# Side-chain replacements in a minibinder against a DUF2958 protein

Target, a bacterial DUF2958 domain-containing protein (possibly one domain of it): MQLLTKEIEKKLPKLHSQEEVSNPKIIVKFFHPLSSWTWFVVEGGIDPDGDWLFFGLVDGFEKELGYFSLKELKEIRVRGIGIERDKFFGYDHRLEEFN

Starting minibinder, 76 residues: QSAPLTMRELKRRLVALGIDDEEEFKAALEEIIEAARESGRGEPFRGVDAEEFEWFARLLFNQVQREIRRLREAAQ

The predicted pose of the binder on its target:
């Protein structure tokens, strides 16, 4: 499944652009269907190598803010299953709802 | 020693170690987790199977490398 769409690219604030925002909008949710891993993305941008770098809440064993890349997400395989995008998540959620 | 080992504390310690080799990083990570378990502390990888651990350790390594690079650049 396509993780990063053109619509999401257009909506993503640039990395470091929301440093003064205490409760940023979540632009996209990624998740693993067979594990507890969930990523809530609030910022992103393309790096010099052509990979997308995201910033957001990583909800695995504990919740933490962090950076992760599109390539890293595409490479994950647990029980042969990759990361998916939540197509029903929408754009009306903010980070504190899940932190 | 009764307070849980948090992911924040774990990342801070791994950043401070400054390890840039993935195999050495994984070994250090395993030692920290083992010490926490032996001390009866909760820790972030409890209940994680071997396949999940491999992927999560690699993601953590990448996050730590990004932070090490940022700190080195800020010191320039």
């Amino acid at each position: 499944m396509q993780l990063l769409t053109k619509e999401i690219e257009k909506k993503l604030p640039k990395l470091h652009s929301q440093e003064e925002v205490s409760n940023p909008k979540i632009i996209v949710k990624f998740f693993h269907p067979l594990s507890s891993w969930t990523w809530f993305v609030v910022e992103g941008g393309i790096d010099p190598d052509g990979d997308w770098l995201f910033f957001g809440l990583v909800d695995g064993f504990e919740k933490e803010l962090g950076y992760f890349s599109l390539k890293e997400l595409k490479e994950i395989r647990v029980r042969g299953i990759g990361i998916e995008r939540d197509k029903f998540f929408g754009y009306d959620h903010r980070l504190e709802e899940f932190n | 020693q009764s307070a849980p080992l948090t992911m924040r504390e774990l990342k801070r310690r791994l950043v401070a170690l400054g390890i840039d080799d993935e195999e050495e990083f994984k070994a250090a990570l395993e030692e920290i987790i083992e010490a926490a378990r032996e001390s009866g502390r909760g820790e972030p990888f409890r209940g994680v199977d071997a396949e999940e651990f491999e992927w999560f350790a690699r993601l953590l390594f990448n996050q730590v490398q990004r932070e090490i690079r940022r700190l080195r650049e800020a010191a320039q």

The target site combines aromatic and aliphatic side chains (Trp37, Trp39, Phe61, Ile76, Val78) with acidic ones (Glu62, Glu64, Glu72, Glu75) and the basic Arg79. The binder meets it mainly through helix 4, with further contacts from helices 1 and 3.

All structures and changes in binding here come from computation, and none has been measured. Each variant is built on, and compared with, the best design so far, called the reference.

## 1. E52Y

Binder Glu52, in helix 4, only grazes target Ser35, Trp37, Val78 and Arg79. Against the reference, the E52Y variant is predicted to bind more weakly. The modelled complex is too uncertain to assign contacts to the tyrosine. A bulky ring may be hard to accommodate here, but that is conjecture.

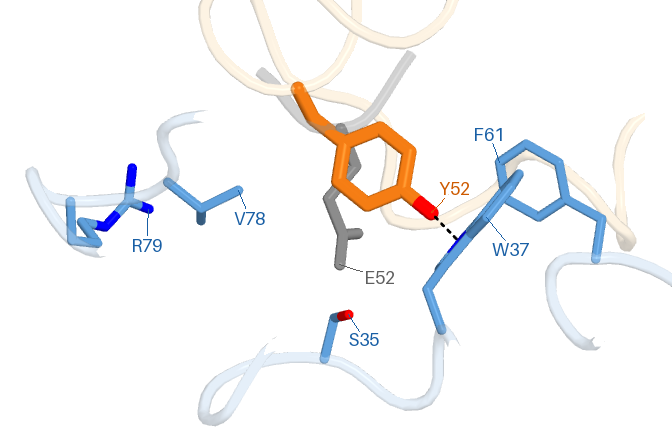
E52Y near target Ser35, Trp37, Phe61, Val78 and Arg79, with the old side chain gray, the new one orange and target residues blue. Dashes in these pictures mark polar contacts in a single prediction; the description keeps to bonds found in a majority of the models.

## 2. P44K

Binder Pro44, in helix 3, makes only slight contact with target Phe61. In summary, P44K is a predicted improvement. The lysine lies against target Glu62 and forms a salt bridge with it. Elsewhere, binder Glu52 gains a hydrogen bond to target Trp37, while binder Lys11 stops nestling against target Glu64 but keeps their salt bridge. A long, positive side chain probably suits this acidic edge of the site. This variant becomes the reference.

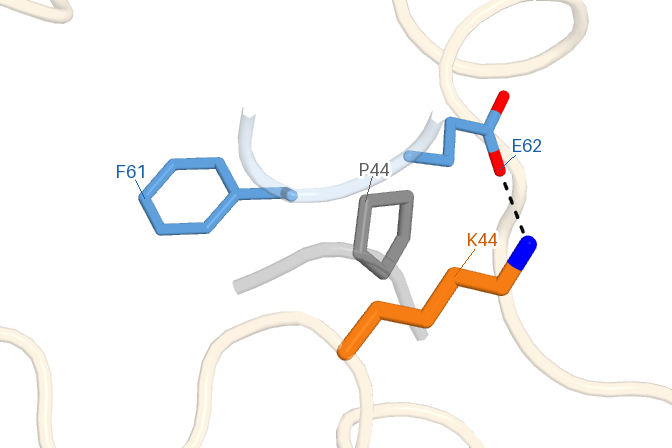
P44K beside target Phe61 and Glu62.

## 3. E52Y

Binder Glu52 now hydrogen-bonds to target Trp37. Edited by E52Y, this binder is expected to bind less strongly. The tyrosine rests against target Ser35, and the bond to Trp37 is gone. A carboxylate is a good acceptor for the indole NH of tryptophan, and the new contact apparently does not make up for losing it.

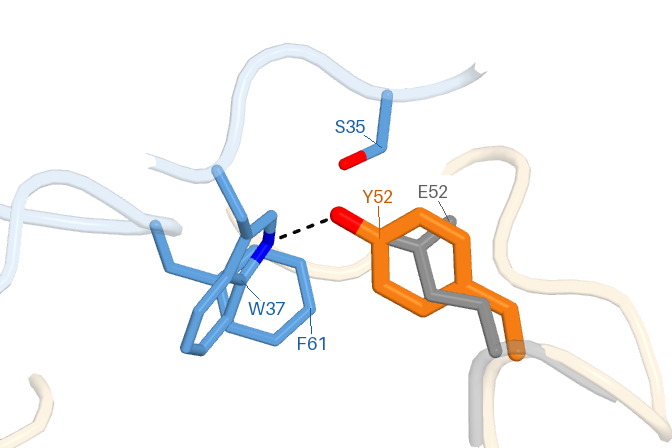
E52Y with target Ser35, Trp37 and Phe61.

## 4. T6M

Binder Thr6, in the loop before helix 1, brushes target Glu62. With T6M, computed binding deteriorates relative to the reference. The methionine finds no lasting partner, and its neighbors shift. Binder Ala3 and Met7 reach target Phe61 and binder Arg8 pairs with target Glu62, but Met7 loses its backbone hydrogen bond to Glu62 and its contacts with target Glu62 and Glu64. Threonine often caps the start of a helix, so it may be holding Met7 in position.

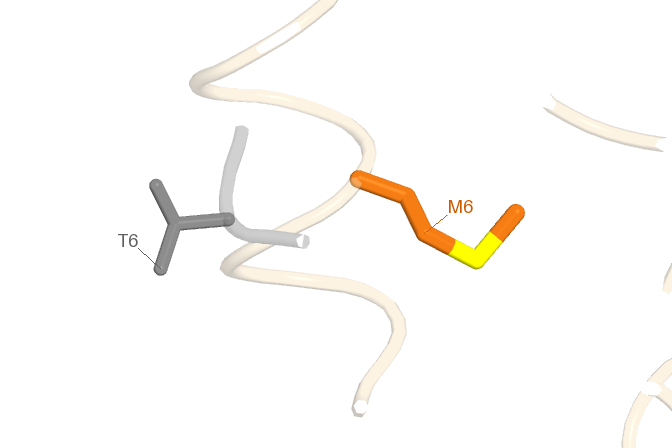
T6M, with the old binder laid onto the new pose and no target residue close enough to draw.

## 5. E51R

Binder Glu51, in helix 4, sits against target Val78 and hydrogen-bonds to the backbone of target Arg79. With E51R in place, the binder is predicted to underperform the reference by a wide margin. The arginine keeps neither interaction and only skims Arg79. The replacement removes a hydrogen-bond acceptor and brings two positive charges together, and both probably count against it.

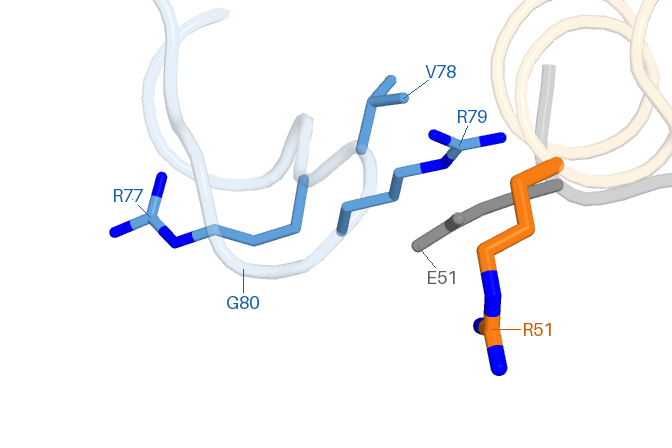
E51R beside target Arg77, Val78, Arg79 and Gly80.

## 6. L59R

Binder Leu59, in helix 4, contacts target Glu72 and Ile76. What follows from L59R is a large impairment of predicted binding. No reliable bound arrangement emerges, so the arginine's contacts are unknown. Although target acids are nearby, a long, charged side chain is probably a poor substitute for leucine against the nonpolar Ile76.

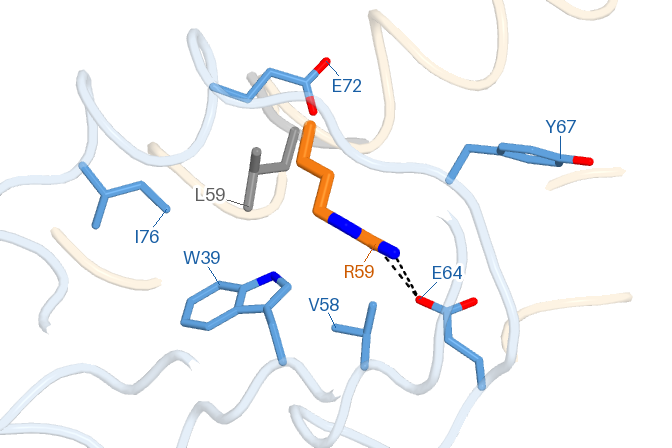
L59R among target Trp39, Val58, Glu64, Tyr67, Glu72 and Ile76.

## 7. E52G

Binder Glu52 still holds its hydrogen bond to target Trp37. Compared with the reference, the E52G variant is predicted to bind far more weakly. Its placement on the target is uncertain. Glycine has no side chain to reach Trp37 and tends to loosen helices, either of which could contribute. Shrinking this residue is evidently no remedy for the trouble seen with tyrosine.

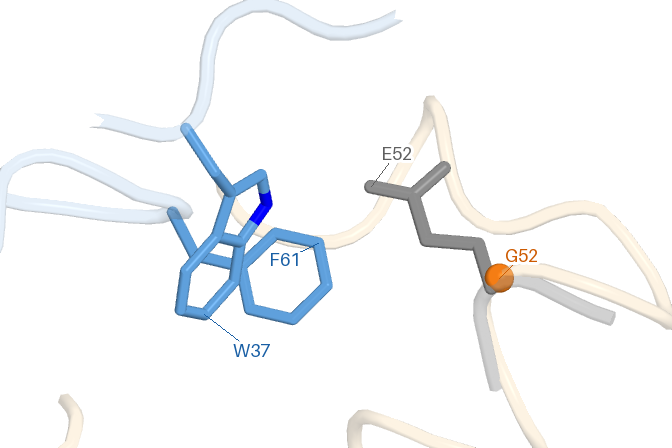
E52G near target Trp37 and Phe61.

## 8. E51A

Binder Glu51 touches target Val78 and bonds to the backbone of target Arg79. E51A amounts to a predicted setback. The alanine makes no sustained contact with the target. Since alanine suits a helix and carries no charge, the glutamate's own interactions seem to matter. The steeper drop with arginine would fit an added penalty from charge repulsion.

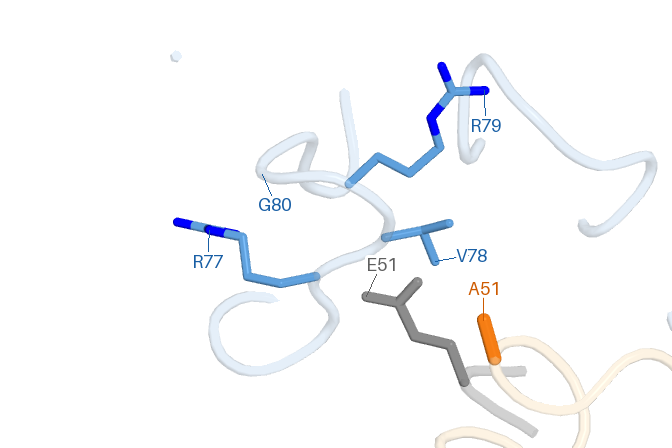
E51A beside target Arg77, Val78, Arg79 and Gly80.

## 9. D20T

Binder Asp20 lies in a loop and has no regular contact with the target. Edited by D20T, the binder is expected to bind more strongly. The threonine also stays clear of the target, so the contacts do not explain the gain. An effect on the loop's shape or the binder's overall charge is possible. The variant becomes the reference, carrying P44K and D20T.

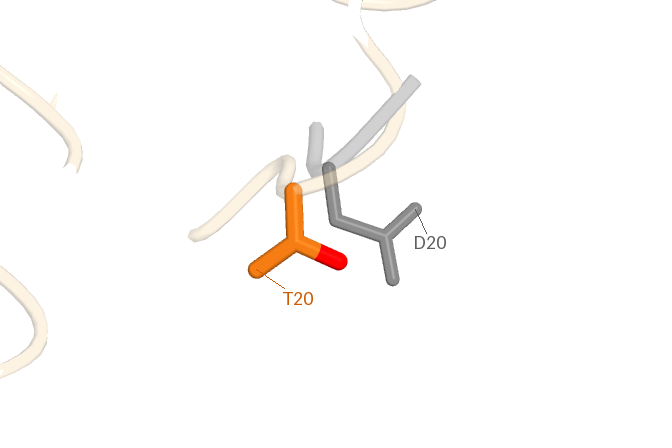
D20T, with no target residue close enough to draw.

## 10. K11R

Binder Lys11, in helix 1, forms a salt bridge with target Glu64. With K11R, predicted binding deteriorates. Arginine keeps the positive charge and makes the same salt bridge, so the contacts offer no clear reason for the decline.

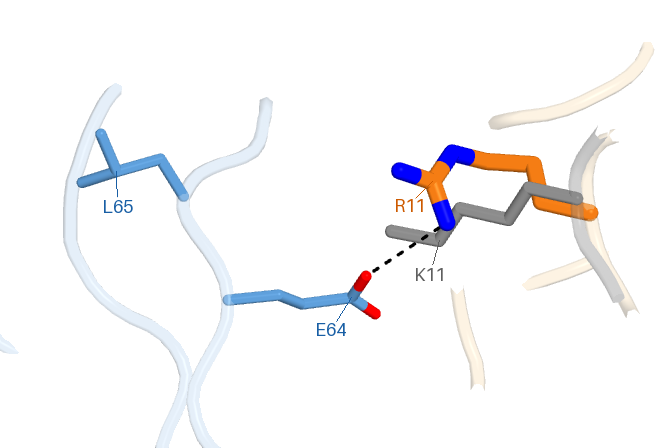
K11R beside target Glu64 and Leu65.

## 11. F56N

Binder Phe56, in helix 4, lies against target Trp37 and Phe61. Carrying F56N, the binder falls far short of the reference in predicted binding. Asparagine still touches both rings, and binder Met7 gains contact with Phe61. However, binder Lys44 loses a contact it has been making with Phe61, and binder Asp49 loses its salt bridge to target Arg79. A small polar amide probably cannot replace a broad, nonpolar ring against two aromatic partners.

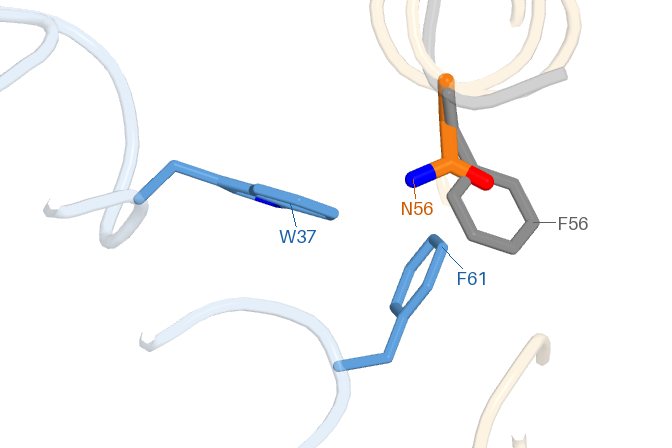
F56N with target Trp37 and Phe61.

## 12. F56L

The binder is changed by F56L, again at the phenylalanine touching target Trp37 and Phe61. The predicted result is a severe impairment. Leucine reaches both rings, binder Met7 picks up Phe61, and binder Arg58 pairs with target Glu75. The same Lys44 and Asp49 interactions disappear as with asparagine, along with the hydrogen bond from binder Glu52 to Trp37. Being hydrophobic appears insufficient here, which points to the size and flat face of phenylalanine.

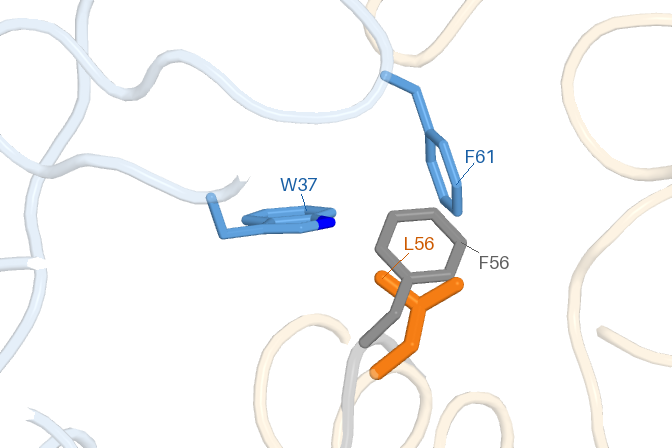
F56L with target Trp37 and Phe61.

## 13. W55M

Binder Trp55, in helix 4, presses against target Trp37, Trp39, Ile76 and Val78. Set against the reference, the W55M variant is predicted to bind more tightly. Methionine keeps all of these partners except Trp39. Binder Glu52 now also nestles against target Trp37 and Phe61, and binder Arg58 forms a salt bridge with target Glu75, although binder Leu59 loses touch with target Glu72. The slimmer, flexible side chain may fill this nonpolar patch while letting its neighbors settle more favorably. W55M joins P44K and D20T in the reference.

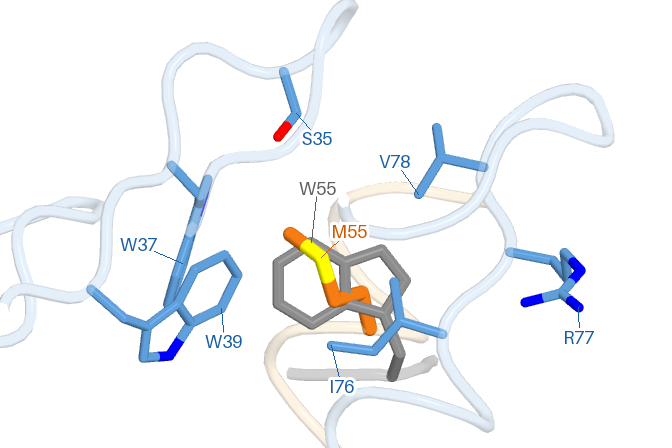
W55M among target Ser35, Trp37, Trp39, Ile76, Arg77 and Val78.

## 14. E52Y

Binder Glu52 now lies against target Trp37 and Phe61 while hydrogen-bonding to Trp37. In this setting, E52Y is a major predicted setback. The tyrosine instead bonds to the backbone of target Leu34 and touches target Ser35 and Val78. Binder Glu51 trades its backbone hydrogen bond to target Arg79 for a salt bridge, and binder Met7 loses contact with target Glu64. The larger penalty this time may reflect how much more the glutamate has to lose.

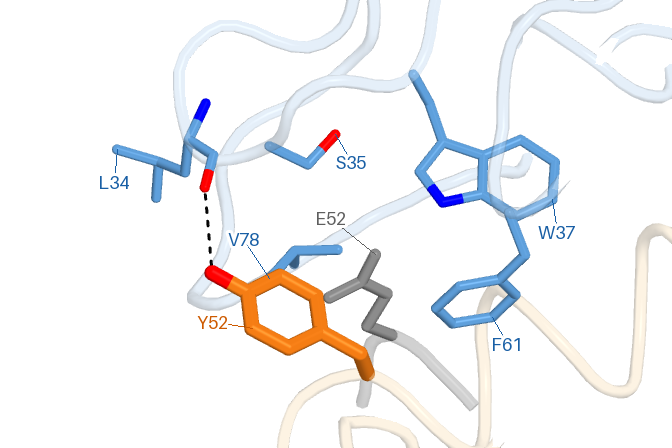
E52Y with target Leu34, Ser35, Trp37, Phe61 and Val78.

## 15. N62G

Binder Asn62, in helix 4, touches and hydrogen-bonds to target Glu72. Edited by N62G, the binder is expected to bind about as strongly as before. Glycine hardly reaches Glu72, binder Glu52 no longer nestles against target Trp37, and binder Leu59 parts from target Ile76. The asparagine's hydrogen bond may be worth little because water can substitute for it, though the tolerance of the other losses is unexplained. The reference keeps Asn62.

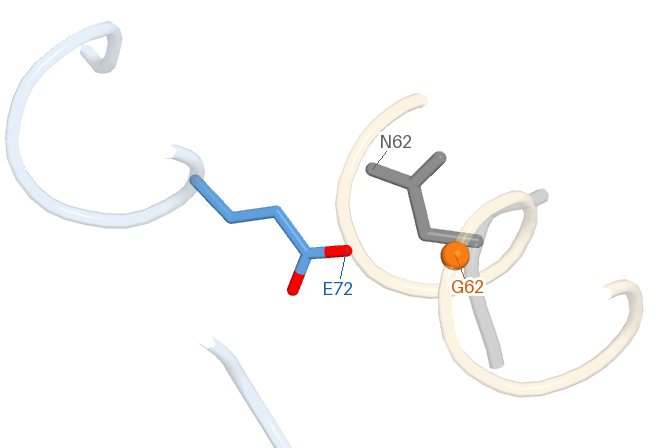
N62G beside target Glu72.

## 16. K11R

Binder Lys11 still pairs with target Glu64, now in a reference containing Met55. With K11R, computed binding remains essentially unchanged. Arginine again preserves the salt bridge. Either basic residue can evidently make this pair, but arginine shows no advantage in either setting, and lysine stays.

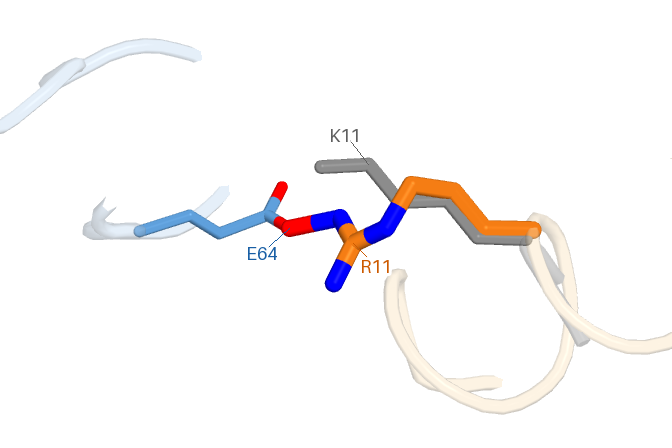
K11R beside target Glu64.

## 17. Q63P

Binder Gln63, in helix 4, has only glancing contact with target Glu64 and Tyr67 at this stage. With Q63P in place, the binder is predicted to do much worse than the reference. No dependable model of the complex results. Proline lacks the backbone NH that a helix needs, so the likely cause is distortion of the main binding helix.

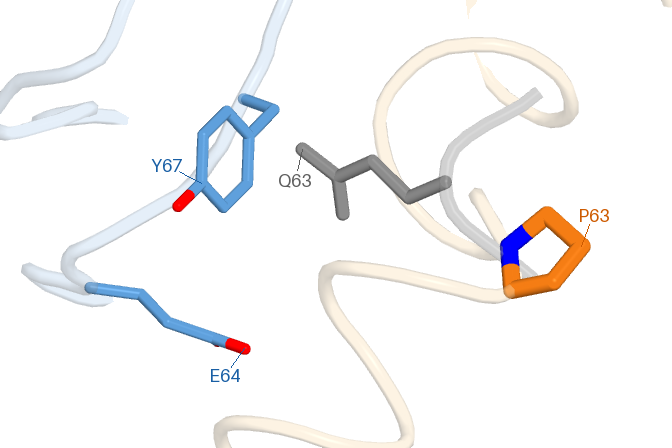
Q63P near target Glu64 and Tyr67.

## 18. F56L

Binder Phe56 still contacts target Trp37 and Phe61, now next to Met55. The change F56L brings a large impairment of predicted binding. Leucine touches both rings, but binder Glu52 loses its hydrogen bond to Trp37 and its contacts with Trp37 and Phe61. Binder Glu51 gains a salt bridge to target Arg79 and binder Leu59 reaches target Trp39, apparently without compensating. The phenylalanine may help organize the contacts around it.

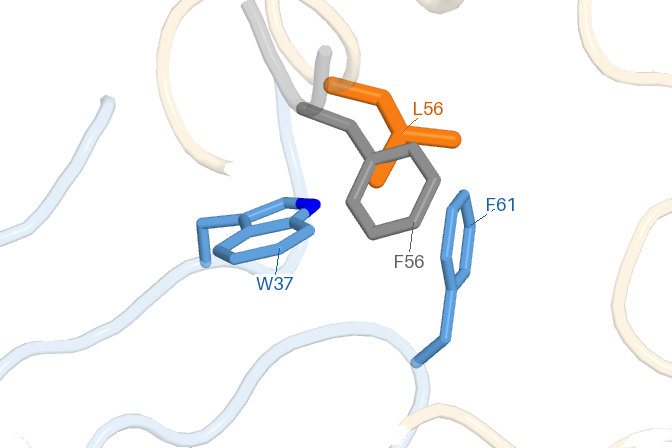
F56L with target Trp37 and Phe61.

## The resulting design

The best design overall is variant 13, which combines D20T, P44K and W55M. It is predicted to bind far better than the starting design, and its interface is modelled with confidence.

Final sequence: QSAPLTMRELKRRLVALGITDEEEFKAALEEIIEAARESGRGEKFRGVDAEEFEMFARLLFNQVQREIRRLREAAQ

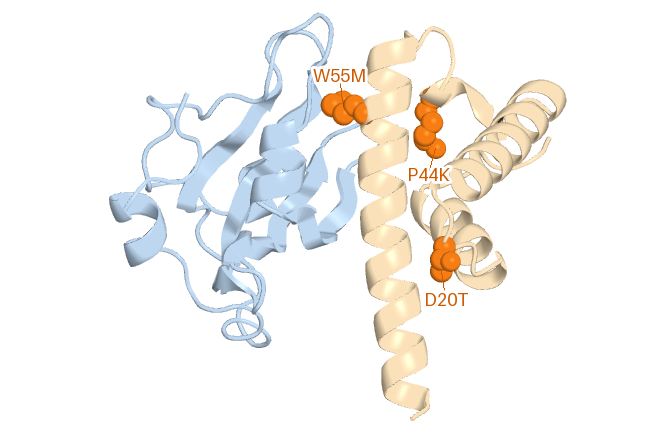
The whole final complex, with the target pale blue, the binder pale orange and the side chains that differ from the start as orange spheres.

## What this target wants from a binder

The predictions favor a nonpolar center on an unbroken helix 4. Binder position 56 does best as phenylalanine against target Trp37 and Phe61. Position 55 prefers methionine to tryptophan against target Trp37, Ile76 and Val78, and position 59 prefers leucine to arginine beside target Ile76. Binder Phe45 and Val48 also cover target Phe61, although neither was varied.

Around that center, the predictions favor well-placed charges and hydrogen bonds. Binder Glu51 engages the backbone of target Arg79, and binder Glu52 engages target Trp37. Basic binder residues meet the target's acids: Lys44 with Glu62, Lys11 with Glu64, and the untested Arg58 and Arg66 with Glu75 and Glu72. Binder Thr6 seems to support the contacts of Met7, Thr20 is favored for reasons the interface does not reveal, and Asn62 appears dispensable.

The replacements to avoid, by these predictions, are leucine or asparagine at binder position 56, arginine or alanine at 51, tyrosine or glycine at 52, arginine at 59, methionine at 6 and proline at 63. Arginine at 11 is neutral at best.